# Minibinder design against segregation and condensation protein B

The target is segregation and condensation protein B from Chloroflexota, possibly a single domain of it.

Target sequence: MSDLALPLHAQIEALLFVAPEPVSVRQLSQALAQPQREVEQALQELAEELRARGLRLQHHRGRWQLTTAPELAPLVERFLGLEATSRLSRAALETLAIIAYRQPISRPQVDALRGVNSDGVIRSLLSKGLIEEVGRAEGPGRPILYGTTAAFLQAFGLASLDELPPLELPEGNGTEPDALLKE

Starting binder: DRRRAFRERFADHMSPEARRLLDELFGDSDTVEISALAVVGAELRRANREYSYLLDQFLPDATLEALRRAARR

Here is the predicted structure of the unmutated complex.
């Protein structure tokens, strides 16, 4: 259409706005009749265009969506009347951290790392939508495997799981000149 | 300890509002606000992507060490 005078990233923005679910690069490529590489480049441009605005671009498990800026979370909560459960216990935070760094992970594996039963906190995290079932482990009982969600990304101000920094390793910080001299 | 060192490293890179929310997150309450996590997390992400993230500051030392050992496997 002649209205396609707008740049590709603006066309993507419109599609993300109306989409009822997060969308893949393939879906965008097909809808826009553009190669996937061009769509990926335009998604990066859209992310930059949104940097100073009230919306952000989120990527989760190969799908993209618009979200509100995490900096505005208290404002959005007040505007919406605190519809979602707004607090986490310290135990739930601990468990969420373990899942974020070790996903996919089972409850027995979480319990082993924590030294206590995590059934209640895992149910709480599930009900808040911060974790989800992502599969089942091999072996006896085939326990459920958990992973973090798009809501987790929003709750921690992340645009994608790739932005979660790796755990700090002592060797990483201690491999400065002395370690190099040993090799 | 880790939280004190974390504050010293990052407080100057955060807005006054984010600093206040960080103090609340590290306070004595049995629960934390999810929206406070989002604000502080977003500001930390802008400030330093190479440092340990906010999330690991809520792990006991023994749990963090166990998690690090498991991650190498």
């Amino acid at each position: 259409m002649s209205d396609l005078a707008l740049p590709l990233h603006a066309q993507i923005e419109a599609l993300l706005f109306v989409a009822p679910e997060p969308v893949s690069v393939r879906q965008l490529s097909q809808a826009l009749a553009q190669p996937q590489r061009e769509v990926e480049q335009a998604l990066q441009e859209l992310a930059e265009e949104l940097r100073a605005r009230g919306l952000r671009l989120q990527h989760h498990r190969g799908r993209w969506q618009l979200t509100t800026a995490p900096e505005l979370a208290p404002l959005v909560e007040r505007f919406l009347g605190l519809e979602a459960t707004s607090r986490l216990s310290r135990a739930a935070l601990e468990t969420l951290a373990i899942i974020a760094y070790r996903q996919p992970i089972s409850r027995p594996q979480v319990d082993a790392l924590r030294g206590v039963n995590s059934d209640g906190v895992i149910r709480s995290l599930l009900s808040k939508g911060l974790i989800e079932e992502v599969g089942r482990a091999e072996g006896p009982g085939r326990p459920i495997l958990y992973g973090t969600t798009a809501a987790f990304l929003q709750a921690f101000g992340l645009a994608s799981l790739d932005e979660l920094p790796p755990l700090e390793l002592p060797e990483g910080n201690g491999t400065e000149p002395d370690a190099l001299l040993k090799e | 300890d880790r939280r004190r060192a974390f504050r010293e490293r990052f407080a100057d890179h955060m807005s006054p509002e984010a600093r206040r929310l960080l103090d609340e997150l590290f306070g004595d309450s049995d629960t934390v606000e999810i929206s406070a996590l989002a604000v502080v997390g977003a500001e930390l992400r802008r400030a330093n992507r190479e440092y340990s993230y906010l999330l690991d500051q809520f792990l006991p030392d023994a749990t963090l060490e166990a998690l690090r050992r498991a991650a190498r496997r």

All structures and outcomes here are computed rather than measured, with each effect judged by how a prediction model scores the interface.

## The binder's helices 3 to 5

Trial 1 is p.Leu37Val + p.Leu55Ile. Both leucines rest on target Phe156, and Leu55 also meets target Ala97, Tyr101 and Phe152. The variant is less likely to bind, by the model, and the starting design remains the incumbent. Ile55 gains target Leu93 but loses Tyr101 and Phe152, while binder Ala38 loses its backbone hydrogen bond to target Ala155. Beta-branched side chains may fit this aromatic patch less well.

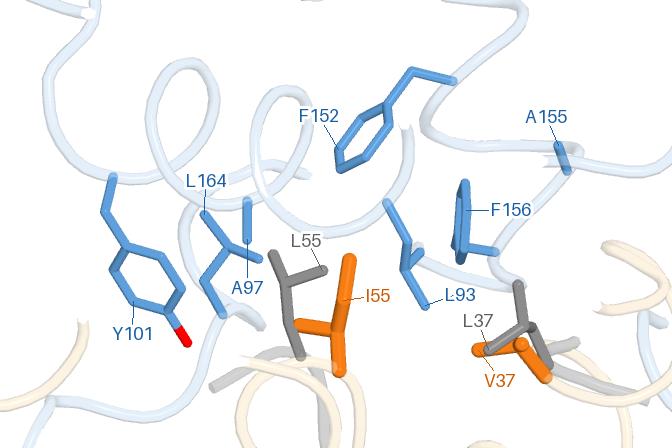
p.Leu37Val + p.Leu55Ile near target Tyr101, Phe152 and Phe156, with old side chains gray, new ones orange and target residues blue. The close-ups each come from a single predicted structure, whose polar contacts are dashed; the text goes by what most predictions agree on, which may be fewer bonds.

Trial 2 makes p.Leu67Phe + p.Ala71Gly in helix 5. Leu67 lies against target Ile98, Tyr101, Arg102 and Leu167, and Ala71 grazes Arg102. The score is essentially unchanged, so neither replacement is kept. Phe67 trades Tyr101 for target Leu113 and adds a backbone hydrogen bond to Arg102, which suggests an even exchange.

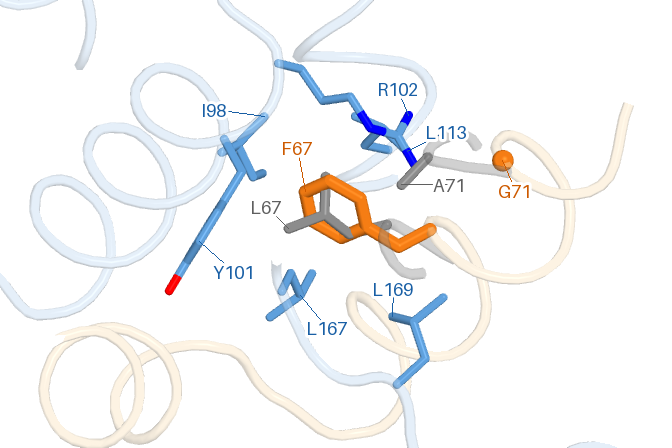
p.Leu67Phe + p.Ala71Gly beside target Ile98, Arg102 and Leu113.

## The binder's strand and flanking helices

Trial 3, p.Thr31Glu, changes a strand residue that hydrogen-bonds to target Arg87 and lies along Arg87 to Ser89. By the model, binding is about as likely as before, and Thr31 stays. Glu31 keeps the packing and forms a salt bridge with Arg87, perhaps just compensating for the lost hydrogen bonds.

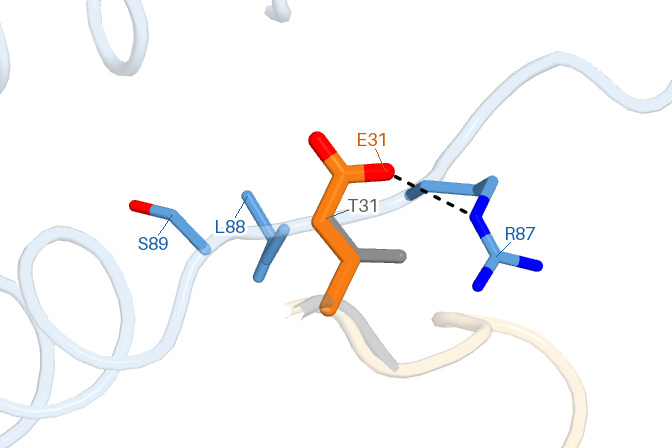
p.Thr31Glu against target Arg87, Leu88 and Ser89.

Trial 4 pairs p.Glu33Pro + p.Ala66Arg. Glu33 forms a salt bridge with target Arg87, and Ala66 brushes target Leu113. The pair is superior by the score and becomes the incumbent. Pro33 still touches Arg87, while Arg66 packs against Leu113 and hydrogen-bonds to its backbone. Proline may stiffen the entry to helix 3 and arginine may anchor helix 5, but their contributions cannot be separated.

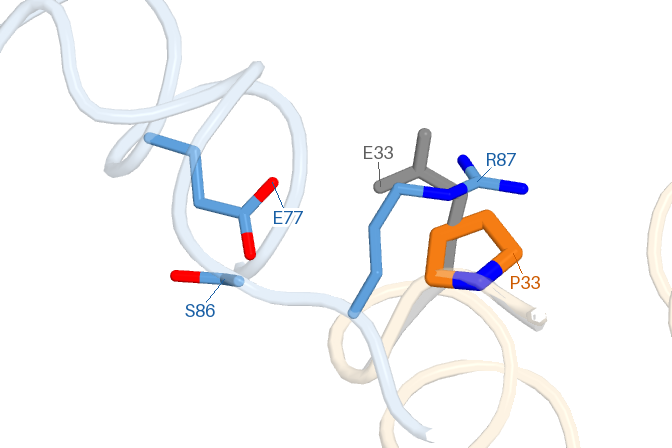
p.Glu33Pro near target Ser86 and Arg87.

Trial 5 is p.Leu25Glu, in helix 2, where the leucine's backbone hydrogen-bonds to target Arg90. The model finds this design far less likely to bind, and it is dropped. Glu25 forms a salt bridge with target Arg87, but the Arg90 bond disappears. A charged side chain may disturb the local fold that presents the backbone to Arg90.

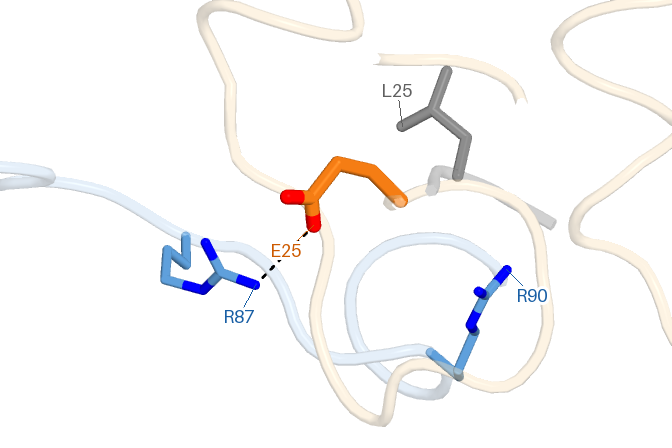
p.Leu25Glu with target Arg87 and Arg90.

Trial 6, p.Leu54Phe, alters a helix 4 residue with no consistent target contact. The result is more likely to bind, by the model, and takes over as incumbent. Phe54 only skims target Phe156, and binder Tyr51 gains contact with target Pro165. The benefit may be indirect, with the ring settling its neighbours.

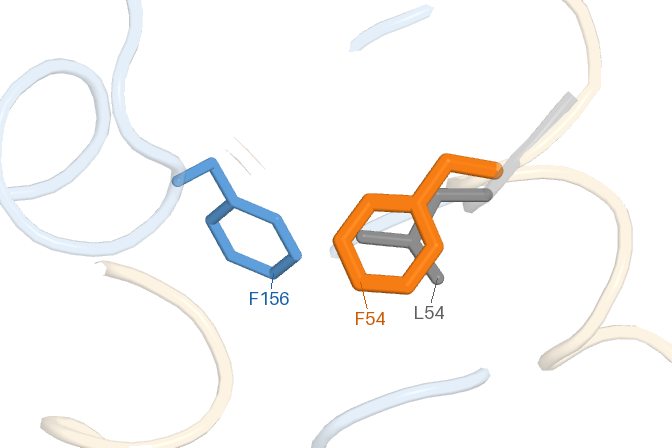
p.Leu54Phe beside target Phe156.

Trial 7 combines p.Val32Trp + p.Arg66Leu + p.Arg68Met. Val32 pairs its backbone with target Leu88 and touches target Leu93. Arg66 holds target Leu113, and Arg68 lies on target Leu167 and Pro170. The combination is far inferior by the score and is discarded. The model cannot place this binder with confidence, so there are no reliable contacts to compare. Tryptophan crowding the strand is one possible cause.

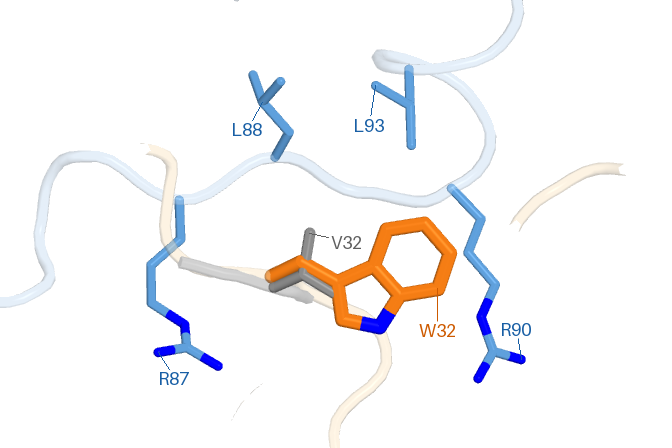
p.Val32Trp with target Leu88, Arg90 and Leu93.

Trial 8 brings p.Leu21Tyr + p.Asp56Leu + p.Arg68Leu. Leu21 has no lasting target contact, Asp56 hydrogen-bonds to target Tyr101, and Arg68 rests on target Leu167 and Pro170. By the model, binding becomes more likely, and all three replacements enter the incumbent. Tyr21 reaches target Pro74, Leu56 packs against target Tyr101 and Leu180, and Leu68 only grazes Leu167. Binder Ser29 and Tyr53 gain hydrogen bonds to target Arg90 and the Pro166 backbone, respectively. Wider nonpolar contact plausibly helps, though no single replacement can be credited.

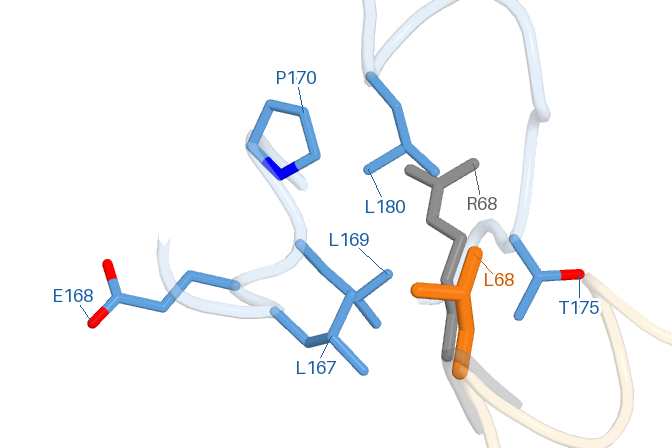
p.Arg68Leu near target Leu167, Pro170 and Leu180.

## The binder's helices 1 to 3

Trial 9 is p.Arg2His + p.Glu17Ile. Arg2 brushes target Leu181, and Glu17 makes no regular target contact. This variant is inferior by the score and is set aside. Neither new residue engages the target, although binder Ser29 loses a hydrogen bond to target Arg90 and helix 3 loses some packing. Contacts at the replaced positions do not explain the result.

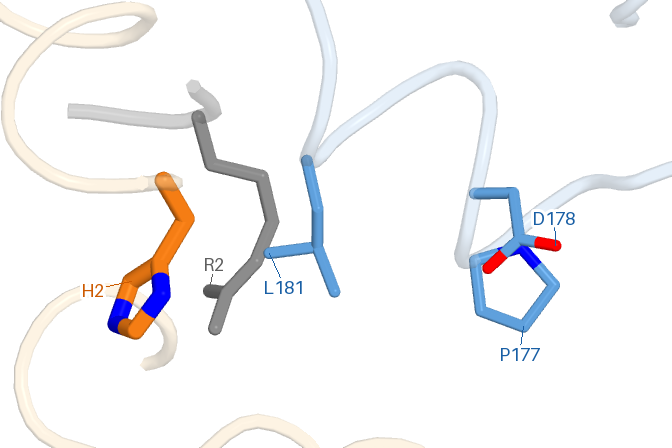
p.Arg2His near target Pro177, Asp178 and Leu181.

Trial 10 makes p.Ala38Gly + p.Ala42Ile + p.Tyr51Glu. Ala38 sits on target Ala155, and Ala42 on target Pro70 and Glu71. Tyr51 hydrogen-bonds to the backbone of target Phe156 and packs against it, Leu158 and Leu164. The model rates binding less likely, so the incumbent stands. Gly38 retains only its backbone bond, Ile42 adds target Gly157, and Glu51 loses hold of the target. Removing a ring and a methyl group from nonpolar surfaces probably outweighs the added contact.

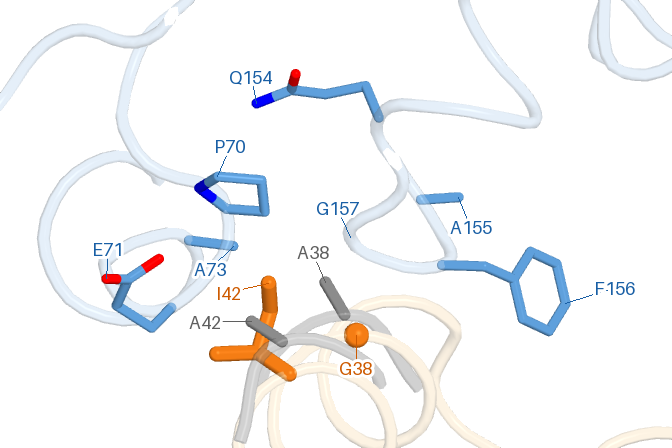
p.Ala38Gly + p.Ala42Ile among target Pro70, Glu71, Ala155 and Gly157.

Trial 11 is p.Ala38Val + p.Leu55Ile. Ala38 meets target Ala155 through both backbone and side chain, and Leu55 contacts target Ala97, Tyr101, Phe152 and Phe156. By the score the pair is far inferior, and it is not kept. Val38 adds target Pro70 and Ala73, but binder Val39 and Ala42 leave target Glu71, as though the extra bulk displaces helix 3. Ile55 again lacks the Tyr101 contact and may share the blame.

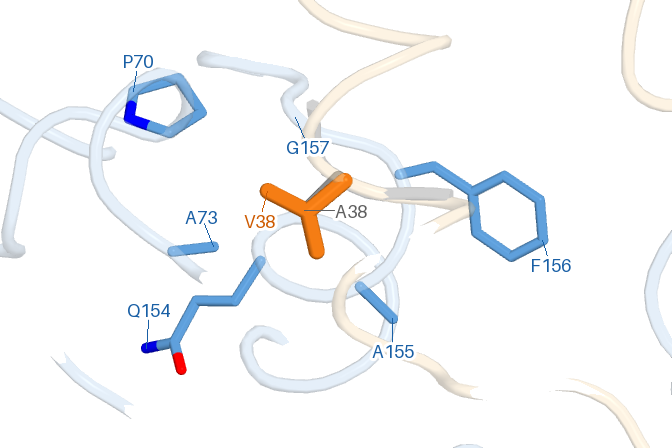
p.Ala38Val near target Pro70, Ala73 and Ala155.

Trial 12 joins p.Leu25Tyr + p.Pro33Glu. The Leu25 backbone bonds to target Arg90, and Pro33 lies against target Arg87. Binding is far less likely, by the model, and both old residues stay. Tyr25 keeps the backbone bond, and Glu33 touches Arg87 without recovering its earlier salt bridge. Binder Ser29 loses a hydrogen bond to Arg90, and binder Ile34 leaves Arg87. Leucine and proline may support the shape of this segment better.

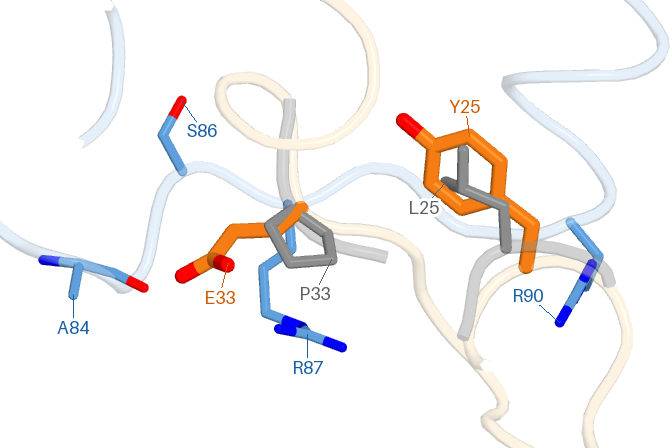
p.Leu25Tyr + p.Pro33Glu with target Ser86, Arg87 and Arg90.

## The binder's helices 3 to 5 and nearby loops

Trial 13 combines p.Leu37Val + p.Arg66His + p.Leu68Val. Leu37 contacts target Leu93 and Phe156, Arg66 hydrogen-bonds to the backbone of target Leu113 and Arg114, and Leu68 skims target Leu167. The design is far inferior by the score, leaving the incumbent in place. Val37 misses Leu93, His66 makes neither hydrogen bond, and Val68 has no steady contact. All three side chains are shorter, so lost reach is a likely cause.

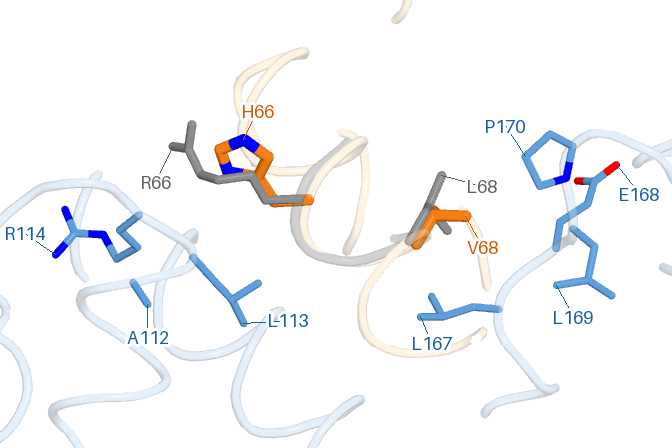
p.Arg66His + p.Leu68Val near target Leu113, Arg114 and Leu167.

Trial 14 is p.Tyr53Glu + p.Leu67His. Tyr53 packs against target Pro165 and Leu180 and hydrogen-bonds to the backbone of target Pro166. Leu67 touches target Arg102 and Leu167. The model makes this variant far less likely to bind, and it is rejected. Glu53 disengages, while His67 keeps both contacts and adds target Tyr101. Binder Leu55 also loses target Ala97 and Phe152. Polar replacements seem poorly suited to this largely nonpolar surface.

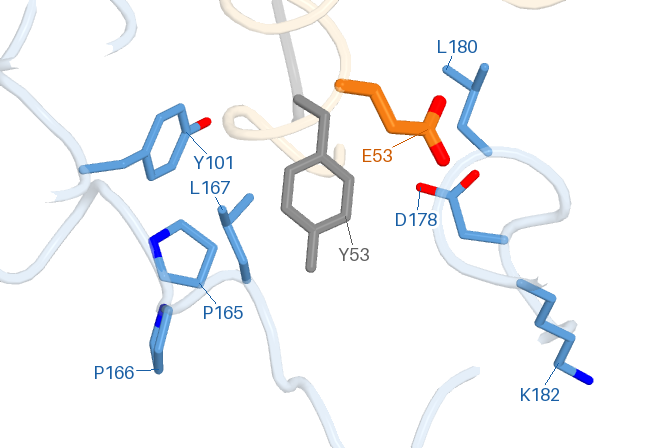
p.Tyr53Glu near target Pro165, Pro166 and Leu180.

Trial 15 makes p.Ala5Leu + p.Pro60Ala. Ala5 has no persistent target contact, and Pro60, in the loop before helix 5, rests on target Glu94. The score marks the pair as far inferior, so it is not carried forward. The binder shifts on the target, with Leu5 grazing target Glu183 and Ala60 grazing target Ala97. Binder Tyr51 loses its hydrogen bond to target Phe156. Without proline, the loop may position the neighbouring helices less firmly.

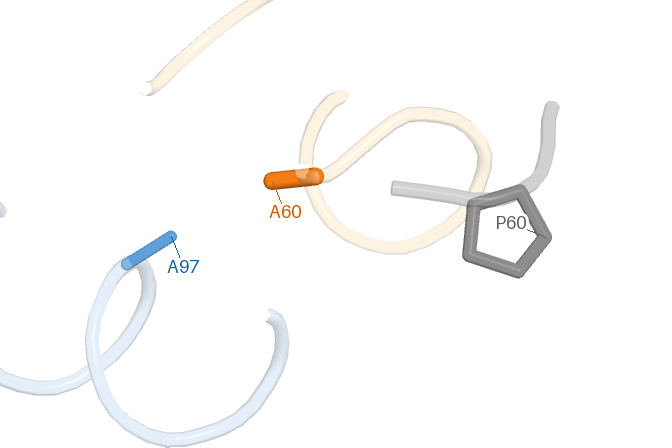
p.Pro60Ala near target Ala97, with the old binder superimposed on the new pose.

Trial 16 is p.Pro33Gln + p.Ala38Ser + p.Leu64Ile. These positions touch target Arg87, Ala155 and Leu180, respectively. The variant is less likely to bind, by the model, and the incumbent is retained. Gln33 hydrogen-bonds to target Glu77, Arg87 and nearby backbone, and Ser38 to the backbone of target Gln154 and Ala155. However, Ile64 leaves Leu180, and binder Arg66 loses its bond to target Arg114. The new polar contacts may not repay the cost of shedding water and losing packing.

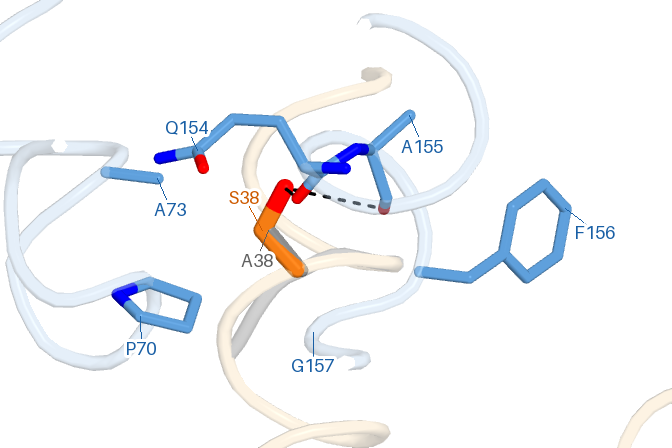
p.Ala38Ser beside target Pro70, Gln154 and Ala155.

## What the target wants

The best design comes from trial 8 and carries p.Leu21Tyr + p.Glu33Pro + p.Leu54Phe + p.Asp56Leu + p.Ala66Arg + p.Arg68Leu. By the model it is far more likely to bind than the starting design, and its interface is confidently predicted.

Final binder: DRRRAFRERFADHMSPEARRYLDELFGDSDTVPISALAVVGAELRRANREYSYFLLQFLPDATLERLLRAARR

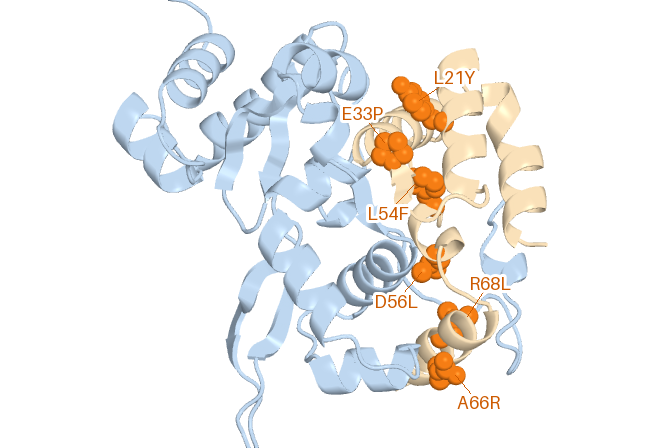
The whole final complex, with the target pale blue, the binder pale orange and side chains that differ from the start as orange spheres.

The predictions favor backbone pairing of binder residues 30 to 34 with target Ser86 to Arg90, supported by Leu25, Val32 and Pro33 in the binder. Position 31 accepts threonine or glutamate. Along helix 3, they favor a small alanine at 38, with binder Arg45 and Arg46 paired with target Glu163 and Glu71 throughout the final interface model.

The target's nonpolar surface around Tyr101, Phe156 and Leu180 appears to suit binder leucines at 37, 55, 56 and 64, tyrosines at 51 and 53, and an adjacent phenylalanine at 54. Tyrosine at 21, proline at 60, a long hydrogen-bond donor at 66 and a hydrophobic residue at 67 complete the favored pattern.

The predictions disfavor glutamate at binder positions 25, 51 and 53, beta-branched substitutes for the contacting leucines, and extra bulk at 32 or 38. Apart from the single replacements at 25, 31 and 54, these preferences are inferred from combinations.